Side-chain substitutions in a nanobody against toxin RelG

The target is toxin RelG from the Terrabacteria group: MSYRVEFSSAAKKQLKKMDRFDASLILSWIEKNLEGRVDPRAFGKGLTANRTGEWRYRVGSYRVLAVIEDDRLVVEVFKVGHRSTVYN

The starting nanobody, numbered sequentially rather than by an antibody scheme: EVQLVESGGGLVQPGGSLRLSCAASGFILWLDFMSWVRQAPGKGLEWVATIHPITGDTDYVDSVKGRFTISRDNAKKSLYLQMNSLRAEDTAVYYCAKLDRYRGPFGSRGQGTLVTVSS

The two are predicted to dock like this:
């Protein structure tokens, strides 16, 4: 039982606008640590007290925000951005 | 370990077509920037085409627009270059390339496949 990573339309736009080397850094981290893995909560931090919803990962100066959908075994990345602006 | 193996090259007459293939292993193809590059005899590397890993958007050098199509098949872990209306100036060794943060945008390449366009 392993999770797949999906990207929202907003996250896709953010990755397309991003410098390709920075996008590659983020995508390589996702490949190593999330895609096909059994525990998407092994890294990062939950954004709610109940840990059932939104999750944040740190990749260099960037943050990756996702919703972990355990019933579908999906990590849906919904926002990607620099740590200084991603929560706006 | 990243491995890229190109195939499908050969001798073709001007105006002909070839489809190049690249078998990829050791990484997840749809999470990496992938390109085709070529090197004509005695020349440096020339970028040919790129496919964006997340959006699937494609981009091409002007000299091949309308003639070449980059594509991928994630289930087969393969990258392709469909080459139509081939010209003598397309003669080159063709490489598929994966972006490498330390070695550059074409830093990981296979051994290449030779395309010769001649009468």
């Amino acid at each position: 039982m392993s999770y797949r990573v999906e990207f929202s339309s907003a996250a896709k736009k953010q990755l397309k606008k991003m410098d390709r080397f920075d996008a590659s850094l983020i995508l390589s981290w996702i490949e190593k640590n999330l895609e096909g893995r059994v525990d998407p909560r092994a890294f990062g931090k939950g954004l709610t007290a109940n840990r059932t919803g939104e999750w944040r990962y740190r990749v260099g100066s960037y943050r990756v925000l996702a919703v972990i959908e355990d019933d579908r075994l999906v990590v849906e990345v919904f926002k990607v951005g620099h740590r200084s602006t991603v929560y706006n | 370990e990243v491995q890229l193996v190109e195939s499908g090259g050969g001798l073709v007459q001007p105006g002909g077509s070839l489809r190049l293939s690249c078998a990829a292993s050791g990484f997840i193809l749809w999470l990496d920037f992938m390109s085709w590059v070529r090197q004509a005899p005695g020349k440096g590397l020339e970028w040919v085409a790129t496919i964006h890993p997340i959006t699937g958007d494609t981009d091409y050098v002007d000299s091949v627009k309308g003639r070449f199509t980059i594509s991928r098949d994630n289930a087969k872990k393969s990258l392709y270059l469909q080459m139509n209306s081939l010209r003598a100036e397309d003669t080159a060794v063709y490489y598929c390339a994966k972006l490498d943060r330390y070695r550059g945008p074409f830093g990981s390449r296979g051994q290449g496949t030779l395309v010769t366009v001649s009468s």

Nothing here is measured in the laboratory; all structures and effects on binding are computed predictions.

The first candidate carries I28K, and the predicted consequence is a loss of binding. In the starting binder, Ile28 of CDR1 rests against the target's Glu31 and Glu35 and makes a backbone hydrogen bond to Glu31. Lysine might seem a natural partner for these acids, but the candidate cannot be placed reliably on the target, so its contacts offer no explanation. Ile28 stays.

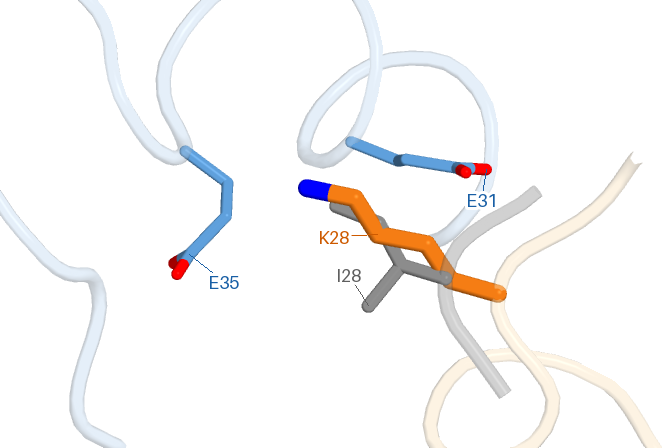
I28K beside target Glu31 and Glu35, with the old side chain in gray, the new one in orange and target residues in blue. In every panel, a dashed line is a polar contact in that particular model; a bond that most other predictions lack is treated as absent in the text.

Introduced into the starting binder, R101L greatly improves predicted binding. Arg101 in CDR3 only grazes the target's Phe21 and Leu25, whereas leucine settles against Ser24 and Leu25. This partly nonpolar stretch of helix probably suits a compact hydrophobic side chain better than a long, charged one. The candidate becomes the current lead.

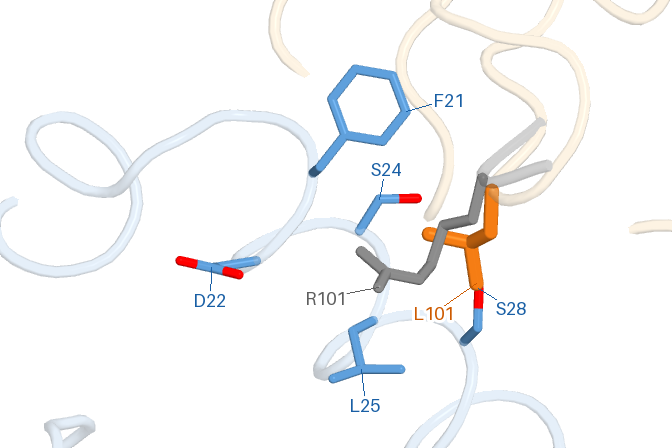
R101L with target Phe21, Ser24 and Leu25.

For L31F, the verdict is likely worse binding. Leu31 in CDR1 lies against the target's Phe7, Glu31 and Glu35. Phenylalanine keeps those partners and also reaches target Leu27 and Ile30. Touching more residues need not mean fitting better, and the ring may crowd the site. The lead keeps leucine.

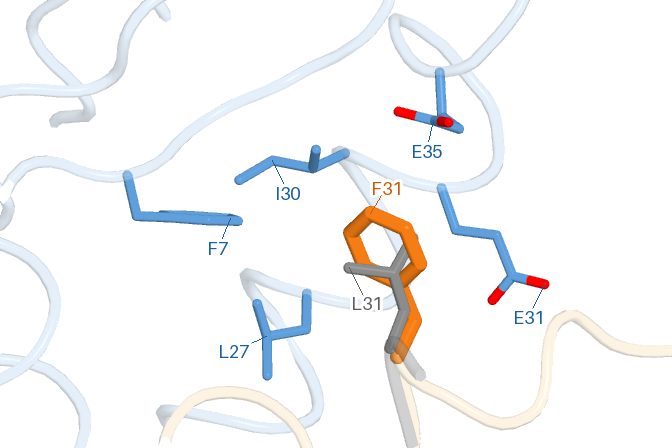
L31F among target Phe7, Leu27, Ile30, Glu31 and Glu35.

W30R leaves the nanobody a stronger predicted binder. Trp30 in CDR1 simply leans on the target's loop residue Glu35. Arginine forms a salt bridge with that acid and a hydrogen bond to the backbone of target Val5, plausibly a better match for a polar patch than a bulky ring. Elsewhere, binder Phe33 and Asp57 gain packing against target Ser24 and Lys16, respectively, while binder Pro53 loses touch with target Leu27. The current lead is now W30R+R101L.

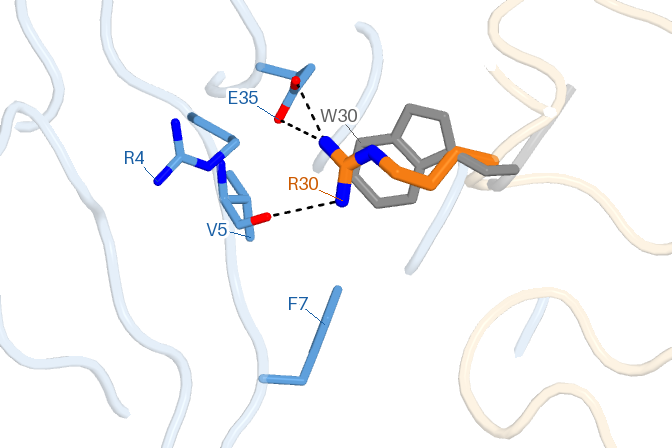
W30R with target Arg4, Val5, Phe7 and Glu35.

Grafting F33W onto the current lead sharply loosens its modelled grip. Phe33 in CDR1 sits on the target's helical residues Arg20, Ala23 and Ser24. Tryptophan retains two of these but loses Ala23, which suggests that the larger ring cannot seat as closely over that small residue. Phe33 remains.

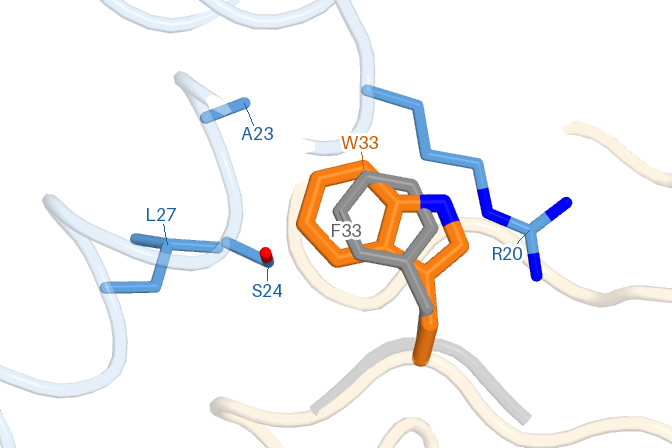
F33W against target Arg20, Ala23 and Ser24.

D32N is expected to make the binder far superior to the current lead. Asp32 in CDR1 holds a negative charge close to the target's Glu31. Asparagine, nearly the same size but neutral, hydrogen bonds to that glutamate instead, apparently turning a repulsion into an attraction. The lead becomes W30R+D32N+R101L.

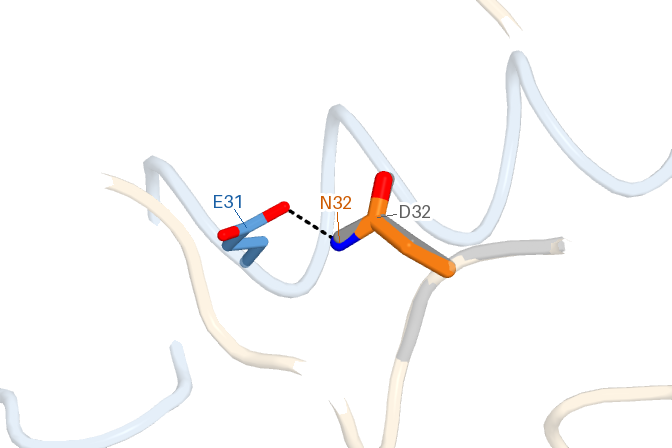
D32N next to target Glu31.

With P105W, the computed effect on complex formation is a loss. Pro105 in CDR3 rests on the target's Phe21. Tryptophan contacts target Arg20 instead, and binder Leu99 loses its own contact with that arginine. The large ring seems to disrupt more useful packing than it supplies, and it is not kept.

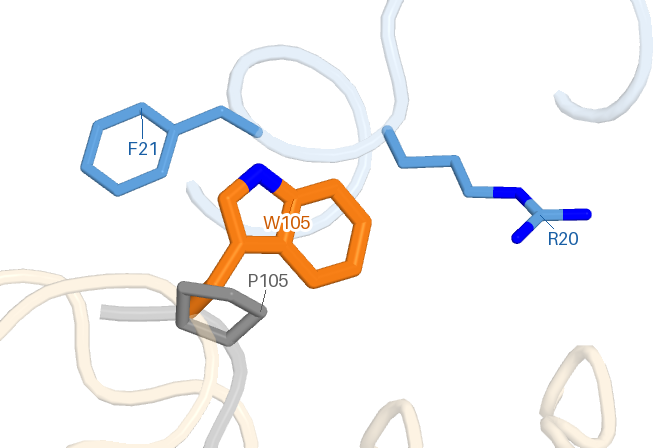
P105W with target Arg20 and Phe21.

Placed in the current lead, I54V has essentially no effect on predicted binding. Ile54 in CDR2 nestles among the target's Phe7, Lys12, Leu15 and Leu27, and valine reaches the same residues. This largely hydrophobic site appears to accept either branched side chain. The lead retains isoleucine.

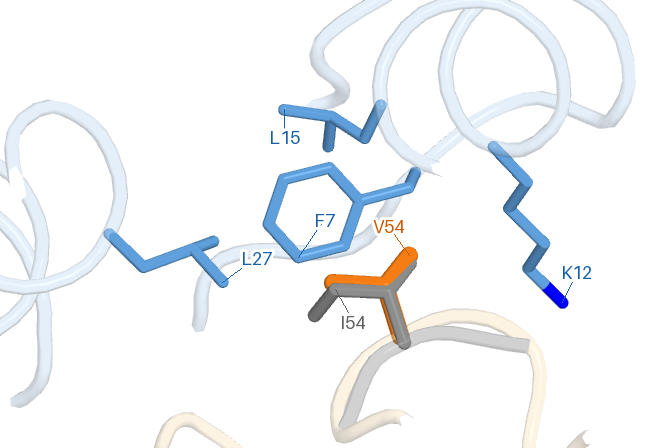
I54V among target Phe7, Lys12, Leu15 and Leu27.

The short answer for R30G is likely no change in binding. Glycine gives up the salt bridge to target Glu35 and the hydrogen bond to Val5, but it also removes a positive charge lying against target Arg4. Meanwhile, binder His52 gains a hydrogen bond to the backbone of target Leu15. These effects may cancel, or the earlier gain from W30R may owe much to removing tryptophan. Arg30 stays.

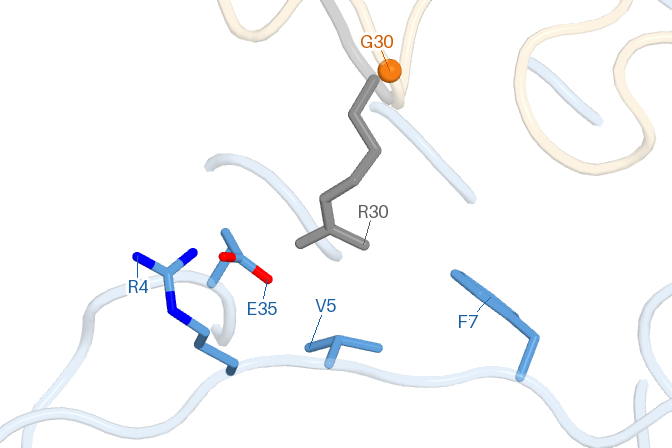
R30G near target Arg4, Val5 and Glu35.

L31I yields a much weaker predicted binder. Leu31 touches the target's Phe7, Glu31 and Glu35, while isoleucine holds only Glu31. The two side chains are equal in size, but isoleucine branches closer to the backbone. Together with L31F, this suggests a site that selects for shape as well as hydrophobicity, and leucine is retained.

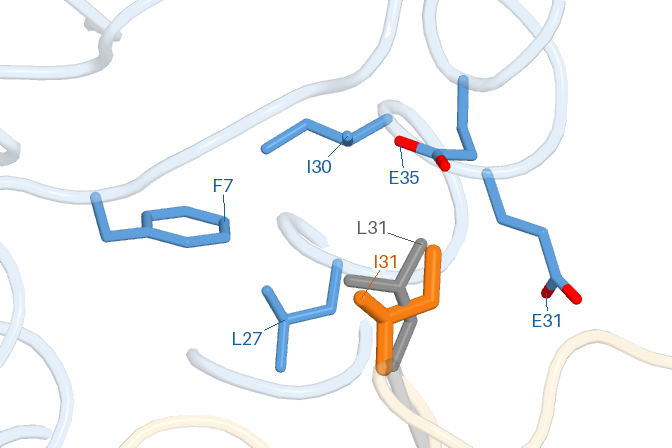
L31I with target Phe7, Glu31 and Glu35.

Adding F33N to the current lead weakens its computed hold on the target. In this lead, Phe33 covers target Arg20 and Ala23, whereas asparagine finds no lasting partner. In CDR2, binder His52 and Ile54 also lose target Leu15, and binder Thr55 loses target Lys16. The phenyl ring, which stays, may therefore help seat the neighboring loop.

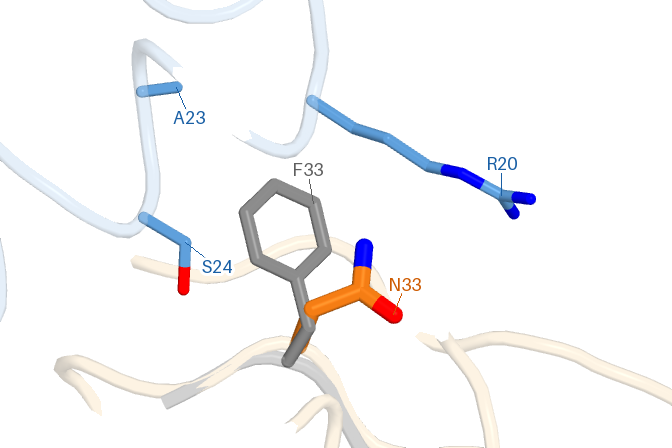
F33N beside target Arg20, Ala23 and Ser24.

In predicted binding, R30E makes the candidate inferior to the current lead. The arginine's contacts with target Arg4, Val5 and Glu35 disappear, and glutamate forms no stable replacements. Since glycine sheds the same contacts without penalty, a likelier cause is the negative charge introduced near Glu35. The substitution is dropped.

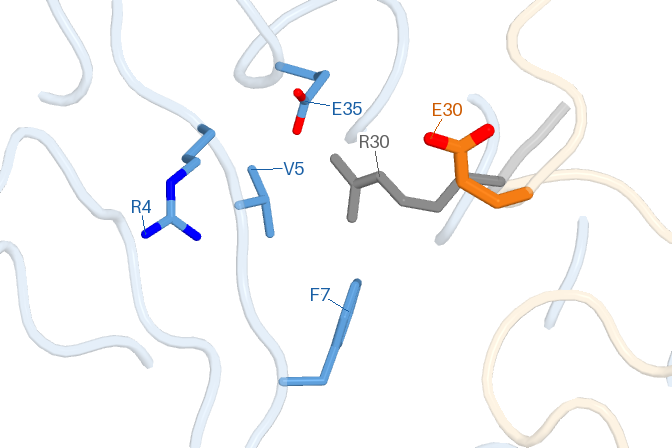
R30E near target Arg4, Val5 and Glu35.

For N32Y, the modelled consequence is a large loss of binding. Asn32 hydrogen bonds to target Glu31, while tyrosine both hydrogen bonds to and presses against target Ser28 and Glu31. The contacts alone do not explain the loss, though a large ring may be costly to accommodate here. Asn32 is kept.

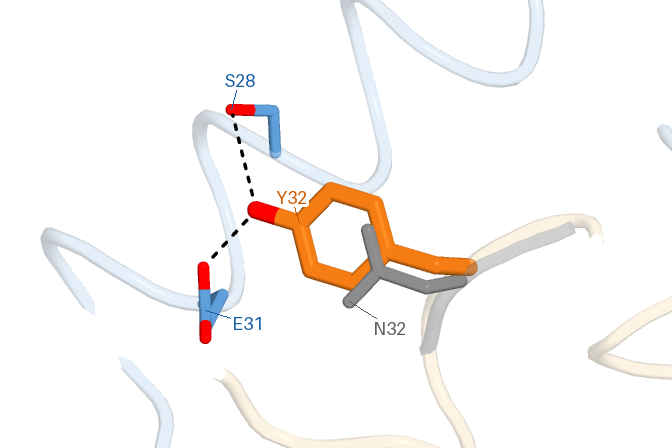
N32Y with target Ser28 and Glu31.

When introduced into the lead, L101A impairs predicted binding. Leu101 spans the target's Ser24 and Leu25, but alanine reaches only Leu25. The benefit of leucine thus seems to involve filling space against the helix, beyond merely removing the original arginine. Leu101 remains.

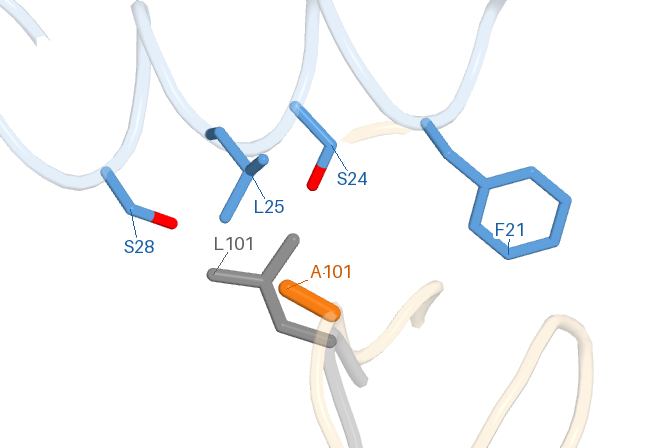
L101A against target Ser24 and Leu25.

The outlook for H52F is likely unchanged binding. His52 in CDR2 touches target Leu15, whereas phenylalanine lies against target Lys16 and Arg20. Binder Asp59 gains a salt bridge to Arg20, but binder Ile54 and Thr55 lose contact with Leu15 and Lys16, respectively. The trade appears even, and the lead keeps histidine.

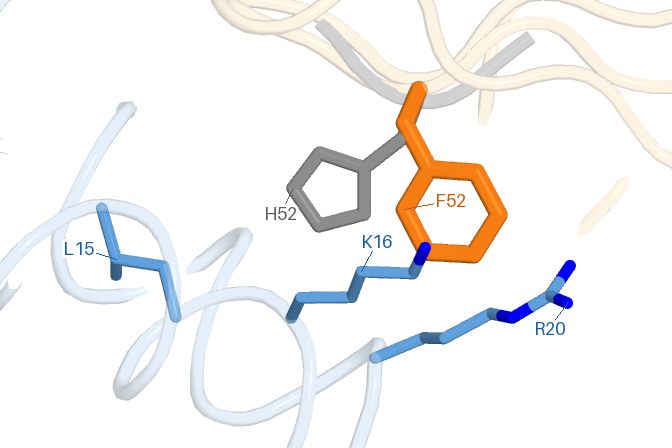
H52F with target Leu15, Lys16 and Arg20.

F27K leaves the nanobody a weaker binder in the prediction. Phe27 in CDR1 only brushes target Glu31, while lysine forms a salt bridge with it and also contacts Glu35. Binder Asn32 and Leu101 pick up target Ser28, and binder Leu99 picks up target Leu25. However, binder Ile28 loses its backbone hydrogen bond to Glu31 and its packing against both glutamates, which may outweigh all the additions. The lead is unchanged.

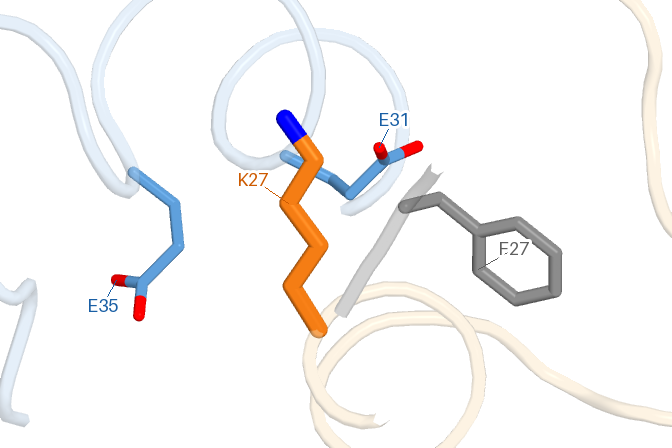
F27K beside target Glu31 and Glu35, with the old binder superimposed on the new pose.

Building F27Y into the current lead loosens its predicted grip. Tyrosine, like phenylalanine, makes only glancing contact with target Glu31, so the contacts do not reveal why the added hydroxyl is unfavorable. Phe27 stays.

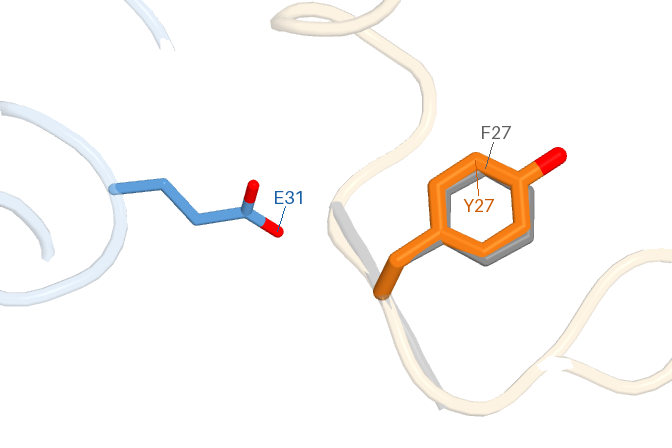
F27Y near target Glu31.

G104A is expected to bind less well than the current lead. Gly104 in CDR3 skims the target's Phe21, and alanine makes no persistent contact. Binder Leu99 and Pro105 both lose Phe21, although Leu101 gains it. Glycine permits backbone shapes that other residues resist, so the added methyl group may reshape the loop. The substitution is set aside.

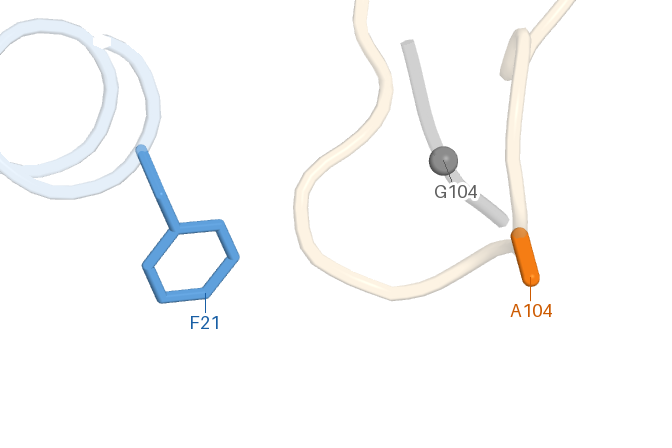
G104A near target Phe21.

The best design overall is W30R+D32N+R101L, with a confidently modelled interface and far better predicted binding than the start: EVQLVESGGGLVQPGGSLRLSCAASGFILRLNFMSWVRQAPGKGLEWVATIHPITGDTDYVDSVKGRFTISRDNAKKSLYLQMNSLRAEDTAVYYCAKLDLYRGPFGSRGQGTLVTVSS

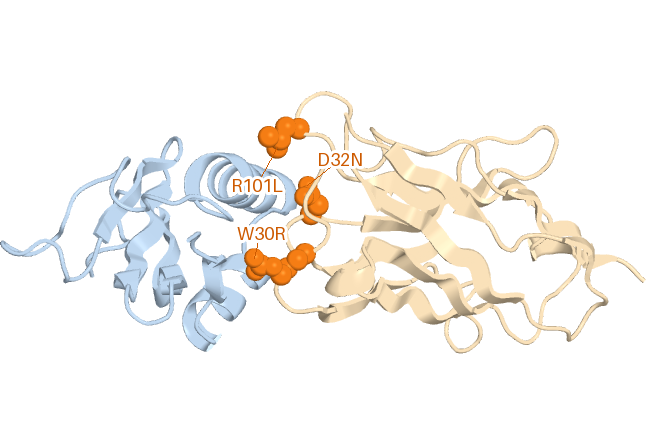
The whole final complex, with the target in pale blue, the binder in pale orange and side chains that differ from the start as orange spheres.

Against RelG, the predictions favor a CDR1 fitted closely around the target's Phe7, Glu31 and Glu35. On the binder, that means Ile28 with its backbone hydrogen bond, leucine at 31 and a small, neutral hydrogen-bonding residue, asparagine, at 32. Phenylalanine is preferred at 27 and also at 33, where it covers target Arg20 and Ala23. Position 30 does about equally well with arginine or glycine.

CDR2 appears more tolerant, accepting isoleucine or valine at 54 and histidine or phenylalanine at 52, while its Asp57, never varied, pairs with target Lys16. In CDR3, the predictions favor leucine at 101 against target Ser24 and Leu25, glycine at 104, and the packing of binder Leu99 and Pro105 on target Phe21. They argue against acids at binder positions 30 and 32, lysine at 27 or 28, tryptophan at 30, 33 or 105, and aromatic rings at 31 or 32, even where these add contacts.